User: The target is a putative pre-16S rRNA nuclease from a Gammaproteobacteria bacterium.

Target sequence: MAGRLLGFDYGRKRIGVASGQQITATASALETVRVFSSGPDWSRLDNLVNQWQPETMVVGLSMHADGSDSTLTPHIREFALQLEQRYGCPVELIDEHLSSREARQLLRDSGAAEQGDHLDALAAQLILQSWIDHQVRNGRRTQGCDEVDGVAAR

Starting minibinder: SNYYETEESKAALEELNKIMGDDATDDDFLKGLAMFKENIEKKGPSKSSRNMAKKLLKFVNKLAEKDPKKATEFSTELIPLIMEMMRLKEAAQ

Here is the predicted structure of the unmutated complex.
């Protein structure tokens, strides 16, 4: 239970979902949730959150390489707010790095002619793993901040 | 951004294509994954390594239709290698 995570790749019709654990520093594709004209399938999301009991949720924020917002960005931010309000769980947005954007493009290229929604779950895995890796680097710095270790005093 | 290409990387892709045909098994995927990992570690990113990743991803995507749990096991191993390939490419530019 400790360190459990859910990661999300929000899209107009589908949301990729990944699960992860900070302790093992791993993320795994989980499933894809539909987005109806009325909004995300909250009944399905409720079940996932109840099953996984995440301590933190991560939502990918897709921006153009020049830093400009995509047309999807306001919807992603709204989704993140809805998650936080509904579940009372910290939600973090992660801005993709150049290498992450290229990896996502490779995922899209590999599935362009195929049916099925596993690609959305893989994209969510990529997002969540990027966040985990970033936290490991930052956690090493913050661990050095412990009062007993004078090095952490910065 | 454009990948660079070496004869060694082309040979690795050719070998992977031989084992990752339409009838590839789970064991064939694991061999291909090991080949991809070794290629990245020893040769770095290339047009061929990108194509190796695509072939492996297509296998995982097809597997997910009938055995999503196994597909998740495979993608848990594959995605970090793809991320490392992309990180190495960015660092080289």

All structures here are predicted, and the binding outcomes are computed from them rather than measured.

How does E7->A/R50->Y/N61->M fare? The binder's E7 has no steady contact, while in helix 3, R50 packs on target L106 and salt-bridges D109, and N61 touches target L119.

Reply: It outperforms the start in silico and becomes the current lead. Y50 keeps L106 and hydrogen-bonds to D109, M61 reaches target L107, S110, G111 and L122, and A7 makes no contact. Methionine plausibly suits this leucine-rich patch, though no mutation is tested alone.

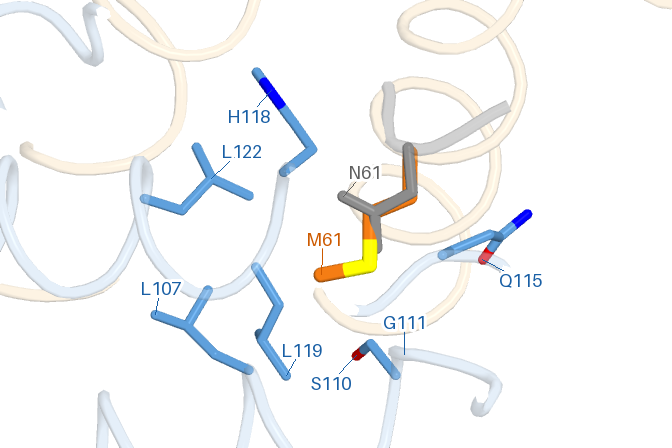
N61->M near target L107, L119 and L122, with the old side chain gray, the new one orange and target residues blue. Throughout, dashed lines are the polar contacts of just the one model drawn; the text follows the consensus of the predictions, so the two can differ.

User: What about L57->Y/I79->L? L57 rests on target L106, L107 and S110, and I79, in helix 4, on target L122, Q125 and L126.

Reply: Predicted binding is far worse than the current lead's, and no reliable pose emerges. A bulky ring or altered branching may fit poorly among these leucines.

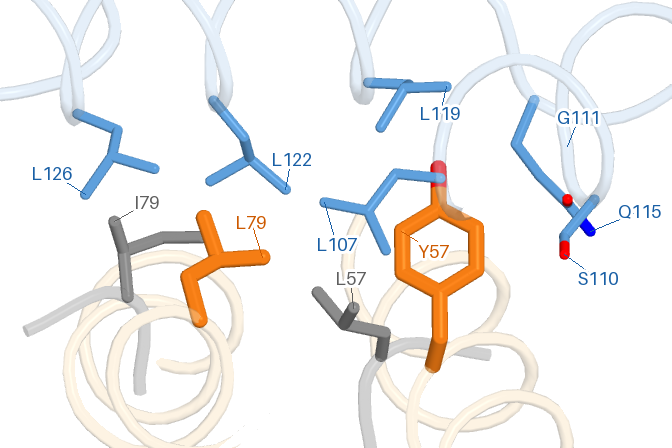
L57->Y/I79->L near target L107, L122 and L126.

User: And M61->I/A64->N/M86->K? M61 covers the patch around target L107, A64 touches target H118, and helix 4's M86 spans target S99, E102, A103 and L106.

Reply: This mutant underperforms badly in silico. N64 adds a hydrogen bond to H118, but I61 keeps only L122 and K86 only E102. Losing the methionines' broad nonpolar coverage probably outweighs that bond.

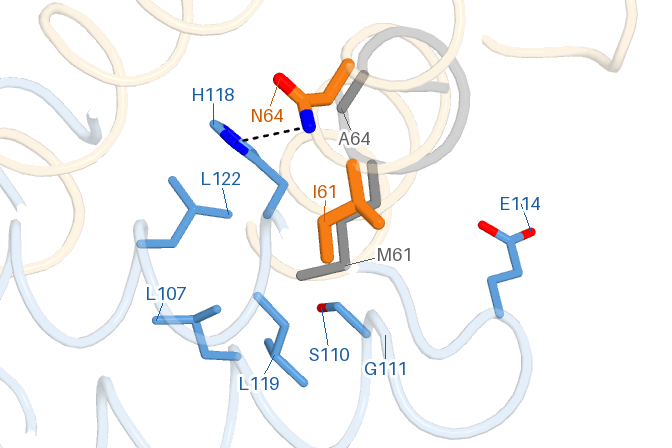
M61->I/A64->N near target L107, H118 and L122.

User: How about L57->V/T72->S? L57 contacts target L106, L107 and S110, and T72, in helix 4, hydrogen-bonds to target A29's backbone.

Reply: It is predicted to bind better, making it the current lead. V57 retains L107 and S110, and S72 keeps the backbone bond. Binder A53 now meets L106, and binder R87 salt-bridges target D133, although M61 loses some packing. Smaller side chains may let the helices settle differently.

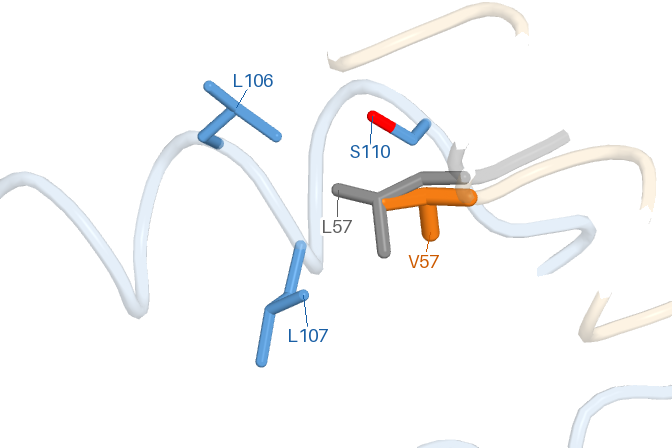
L57->V beside target L106, L107 and S110.

User: Take S75->Q/I79->S/I82->M/M83->L, all in helix 4. S75 hydrogen-bonds to target Q125. I79 packs on target L107, Q125 and L126, I82 on A103 and L106, and M83 on Q129 and S130.

Reply: The mutant falls far below the current lead in silico. L83 gains contacts, but Q75 loses the hydrogen bonds, S79 only grazes the target and M82 leaves L106. A small polar residue at 79 likely leaves the target's leucines poorly covered.

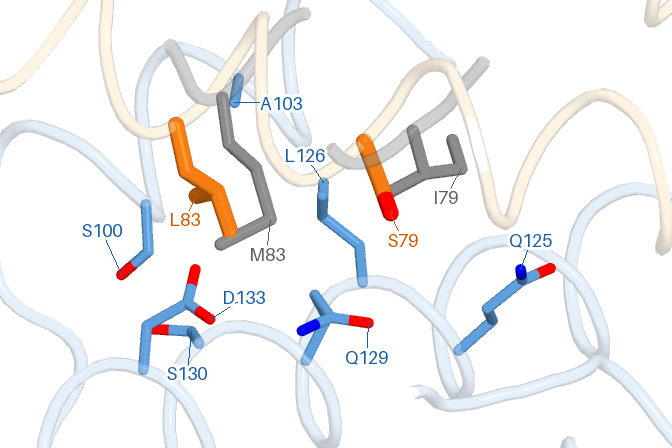
M83->L/I79->S near target L126, Q129 and S130.

User: What does M86->L/E90->A do? M86 lies across target S99, E102, A103 and L106, while E90 brushes target L98 and S99.

Reply: Predicted binding is essentially unchanged, so the current lead stays. L86 holds E102 and A103, and A90 makes no steady contact. Leucine seems an adequate nonpolar substitute, and E90 appears dispensable here.

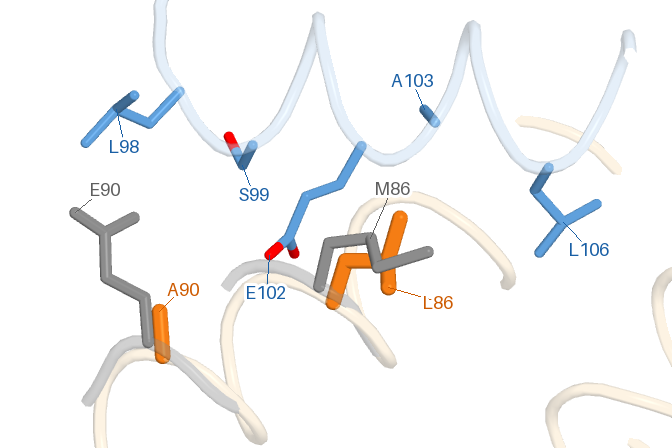
M86->L/E90->A near target S99, E102 and A103.

User: And S72->I/M86->K? S72 bonds to target A29's backbone, and M86 covers the patch around target A103.

Reply: It is predicted to bind much worse, with no dependable placement on the target. Isoleucine lacks serine's hydroxyl and lysine brings charge to a partly nonpolar site, so either could be responsible.

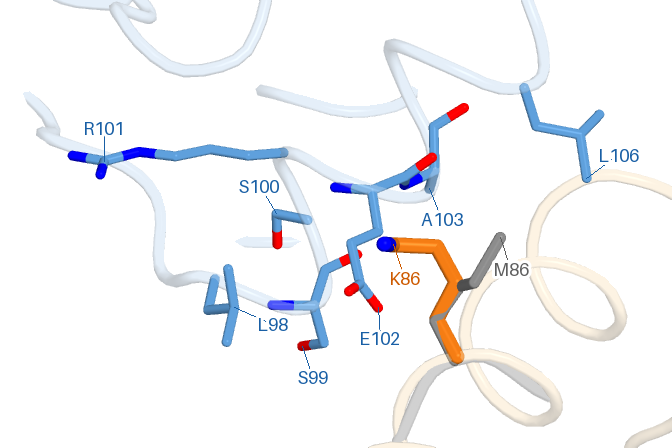
M86->K, overlaid on the current lead's pose, near target E102, A103 and L106.

User: What about A64->Q/M83->Y? A64 sits against target H118, and M83 against target Q129 and S130.

Reply: In silico, it underperforms by a wide margin. Q64 hydrogen-bonds to H118 and Y83 to S130, but Y83 leaves Q129 and the R87 bridge to target D133 disappears. The new bonds may not repay the cost of burying larger polar groups.

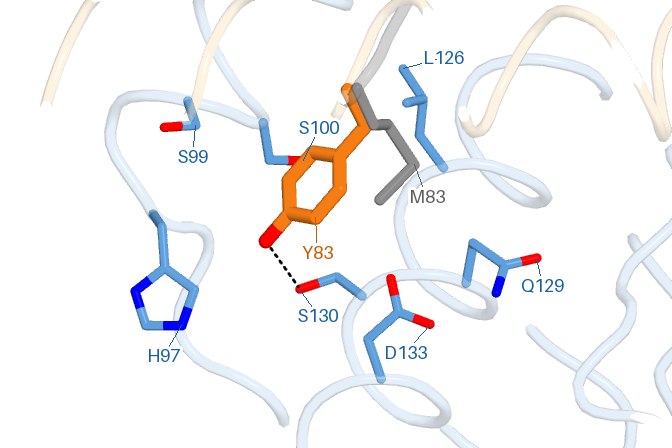
M83->Y near target S99, Q129 and S130.

User: Consider V57->E/M61->L/M86->P/E90->V. V57 touches target L107 and S110, M61 target L119, and M86 the A103 patch, while E90 grazes target L98 and S99.

Reply: Binding is predicted to be far worse, and the pose is too uncertain to read. Glutamate beside a target leucine and proline within helix 4 are both plausible liabilities.

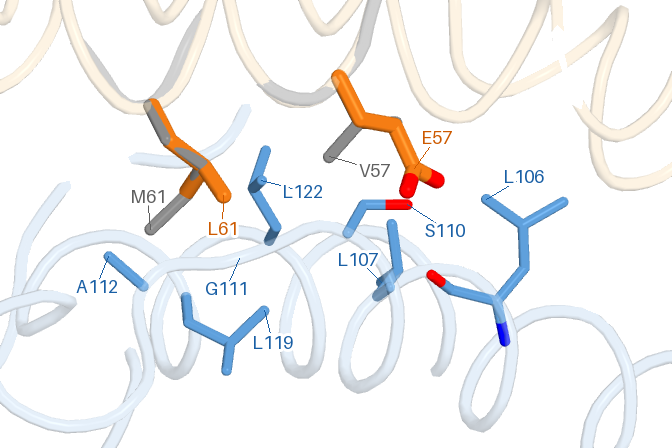
M61->L/V57->E, overlaid on the current lead's pose, near target L107, S110 and L119.

User: How does Y50->W/E65->S/I82->V do? Y50 packs on target L106 and bonds to D109. E65, in helix 3, skims target Q115, and I82 contacts target A103 and L106.

Reply: It substantially underperforms in silico. W50 keeps L106 without the D109 bond, the shorter V82 reaches only A103, and S65 still skims Q115. Both the lost hydroxyl and the thinner packing on L106 may contribute.

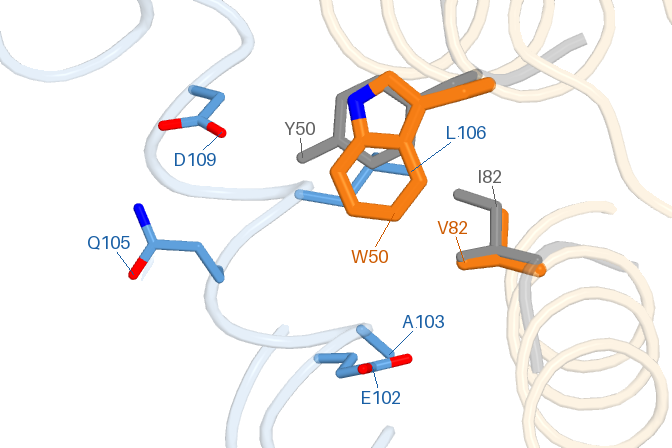
Y50->W/I82->V near target A103, L106 and D109.

User: And A64->M/P68->E/A71->V/S75->I? A64 packs on target H118, which helix 4's P68 and A71 only graze, and S75 hydrogen-bonds to target Q125.

Reply: This one is predicted to bind far worse. M64 and I75 reach target L122, while E68 and V71 make no steady contact. The bonds to Q125 vanish, as does binder S72's to target A29, suggesting that nonpolar packing cannot replace these polar anchors.

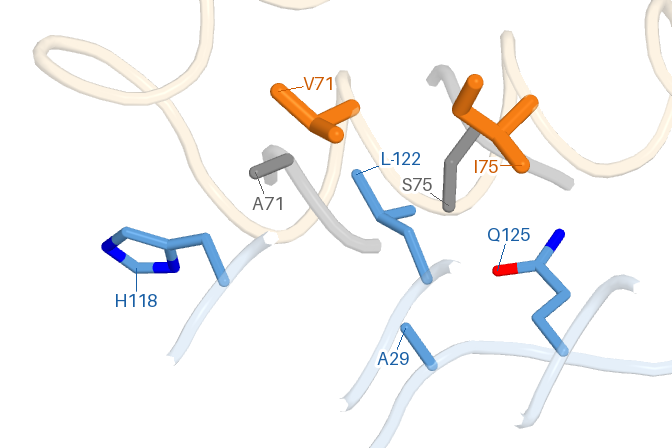
S75->I/A71->V near target H118, L122 and Q125.

User: What happens with K54->N/P68->L/M85->I/M86->H? K54, in helix 3, lies on target L106 and D109. P68 brushes target H118, M85 brushes target L106, and M86 covers the A103 patch.

Reply: Predicted binding worsens sharply, and the binder shifts. N54 bonds to target S110 and L68 meets target A29, but I85 loses contact and H86 keeps only E102. Binder Y50 and T76 lose their bonds to target D109 and S28. Poorer coverage at 86 may contribute, though the shift blurs the cause.

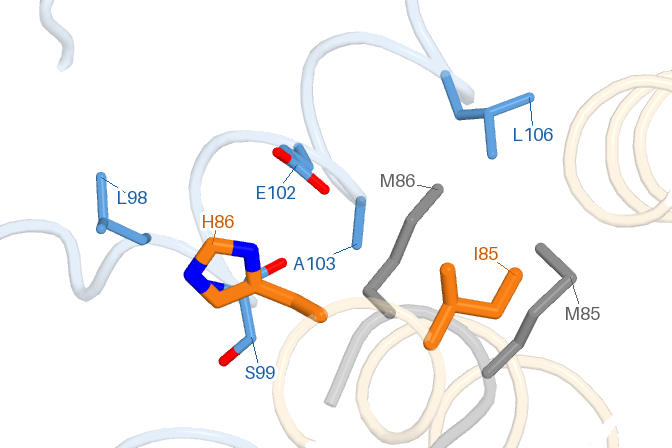
M86->H/M85->I near target E102, A103 and L106.

User: How about A53->Q/K89->Y? A53, in helix 3, packs on target L106, and K89, in helix 4, salt-bridges target E102.

Reply: The mutant greatly underperforms in silico and yields no trustworthy pose. Tyrosine cannot preserve the charge pair, and glutamine may crowd L106.

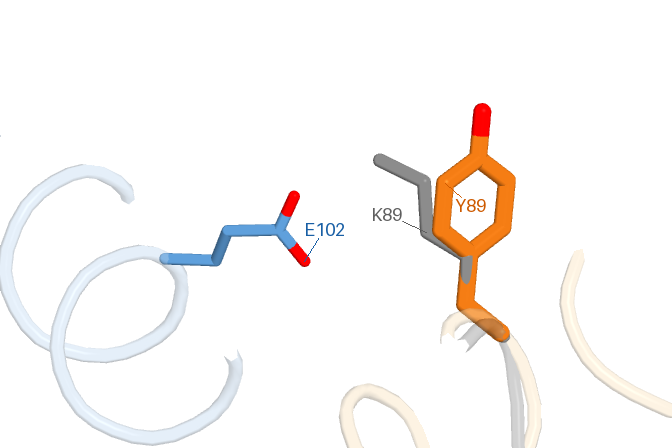
K89->Y, overlaid on the current lead's pose, beside target E102.

User: What about Y3->W/K43->E/A53->G/E65->K? The binder's Y3, in a loop, and K43, in helix 2, have no steady contacts. A53 packs on target L106, and E65 grazes target Q115.

Reply: It outperforms the current lead in silico and takes its place. K65 forms a salt bridge with target E114, G53 only brushes L106, and W3 and E43 stay off the target. The charge reversal at 65 is the likeliest reason, although it is not isolated.

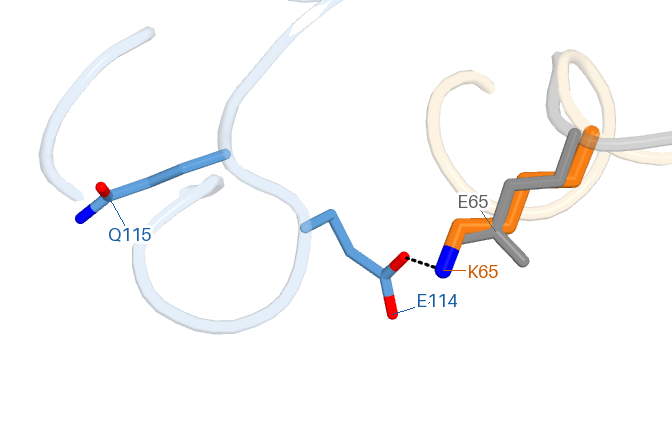
E65->K near target E114 and Q115.

User: And Y50->W/K58->G/V60->S/S75->Q? Y50 contacts target L106 and D109, and S75 bonds to target Q125. In helix 3, K58 packs on target S110 and V60 skims target H118.

Reply: It is predicted to bind worse. W50 adds target Q105 but again loses the D109 bond, G58 hardly reaches S110, and S60 makes no contact. Q75 bonds to H118 and keeps only its backbone bond to Q125, while binder S72 releases target A29. Disturbed polar anchors probably play a part.

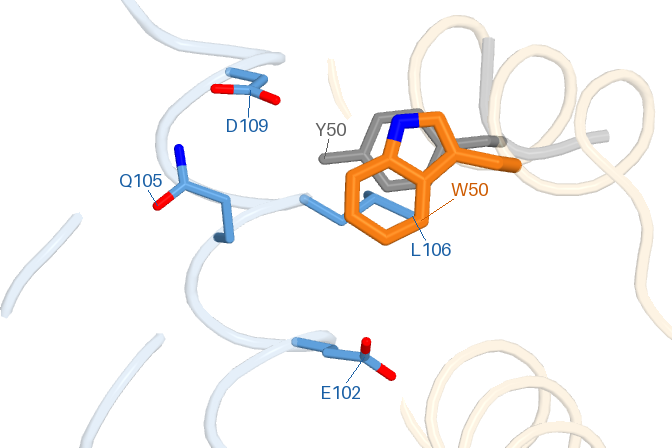
Y50->W near target Q105, L106 and D109.

User: How does G53->Q/K65->R/M83->I/M85->N fare? G53 and M85 graze target L106, K65 pairs with target E114, and M83 covers target L126, Q129 and S130.

Reply: In silico it underperforms heavily. Q53 packs on L106, but R65 loses the salt bridge, I83 gives up S130 and N85 makes no contact. Binder Y50 also loses its bond to target D109, perhaps displaced by the nearby glutamine.

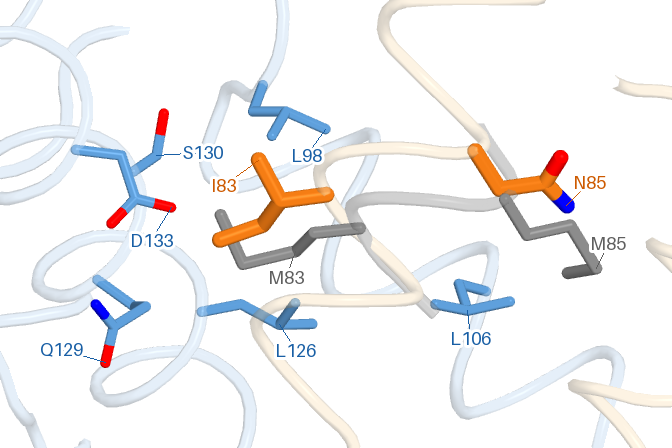
M83->I/M85->N near target L106, L126 and S130.

User: What about K58->L/M83->N/M86->W/E90->Y? K58 touches target S110, and M83 and M86 cover the patches around target Q129 and A103. E90 packs on target L98 and bonds to S99.

Reply: Predicted binding is much worse, with no convincing pose. Asparagine may be too short and polar at 83, and tryptophan too bulky at 86.

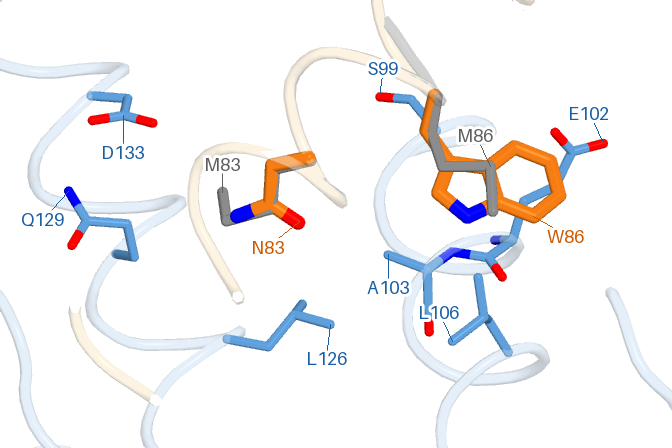
M83->N/M86->W, overlaid on the current lead's pose, near target A103, L126 and Q129.

User: Which design comes out best, and what does this target want?

Reply: The current lead carries E7->A/R50->Y/N61->M, L57->V/T72->S and Y3->W/K43->E/A53->G/E65->K. It is predicted to bind far better than the start, with a confidently modelled interface.

Its sequence: SNWYETAESKAALEELNKIMGDDATDDDFLKGLAMFKENIEKEGPSKSSYNMGKKLVKFVMKLAKKDPKKASEFSTELIPLIMEMMRLKEAAQ

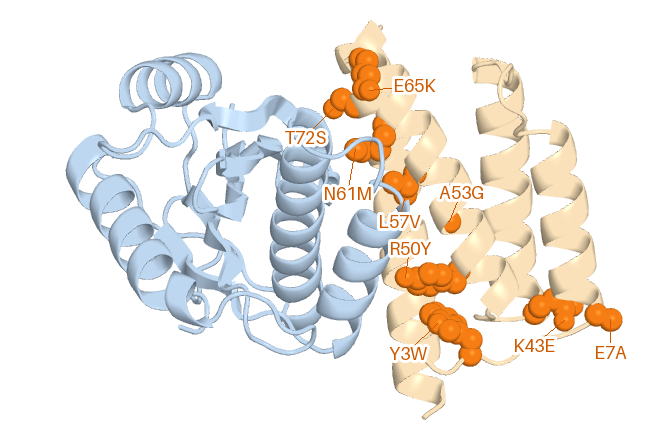
The whole final complex, with the target pale blue, the binder pale orange and side chains that differ from the start as orange spheres.

The predictions favor binder helices 3 and 4 laying nonpolar side chains over the target's helical face around L106, L107, L122 and L126. That means compact valine at 57, isoleucine at 79 and 82, flexible methionine at 61 and 83, and methionine or leucine at 86, with small residues at 53 and 64.

Around this core, they favor polar partners: binder Y50 for target D109, K65 for target E114, K89 for target E102, and small hydroxyl residues at 72, 75 and 76 for the target's A29 backbone, Q125 and S28.

Because the mutations come in groups, these individual preferences remain inferences. The predictions disfavor charged or bulky residues in the core, proline at 86, and trading established packing or polar anchors for new hydrogen bonds.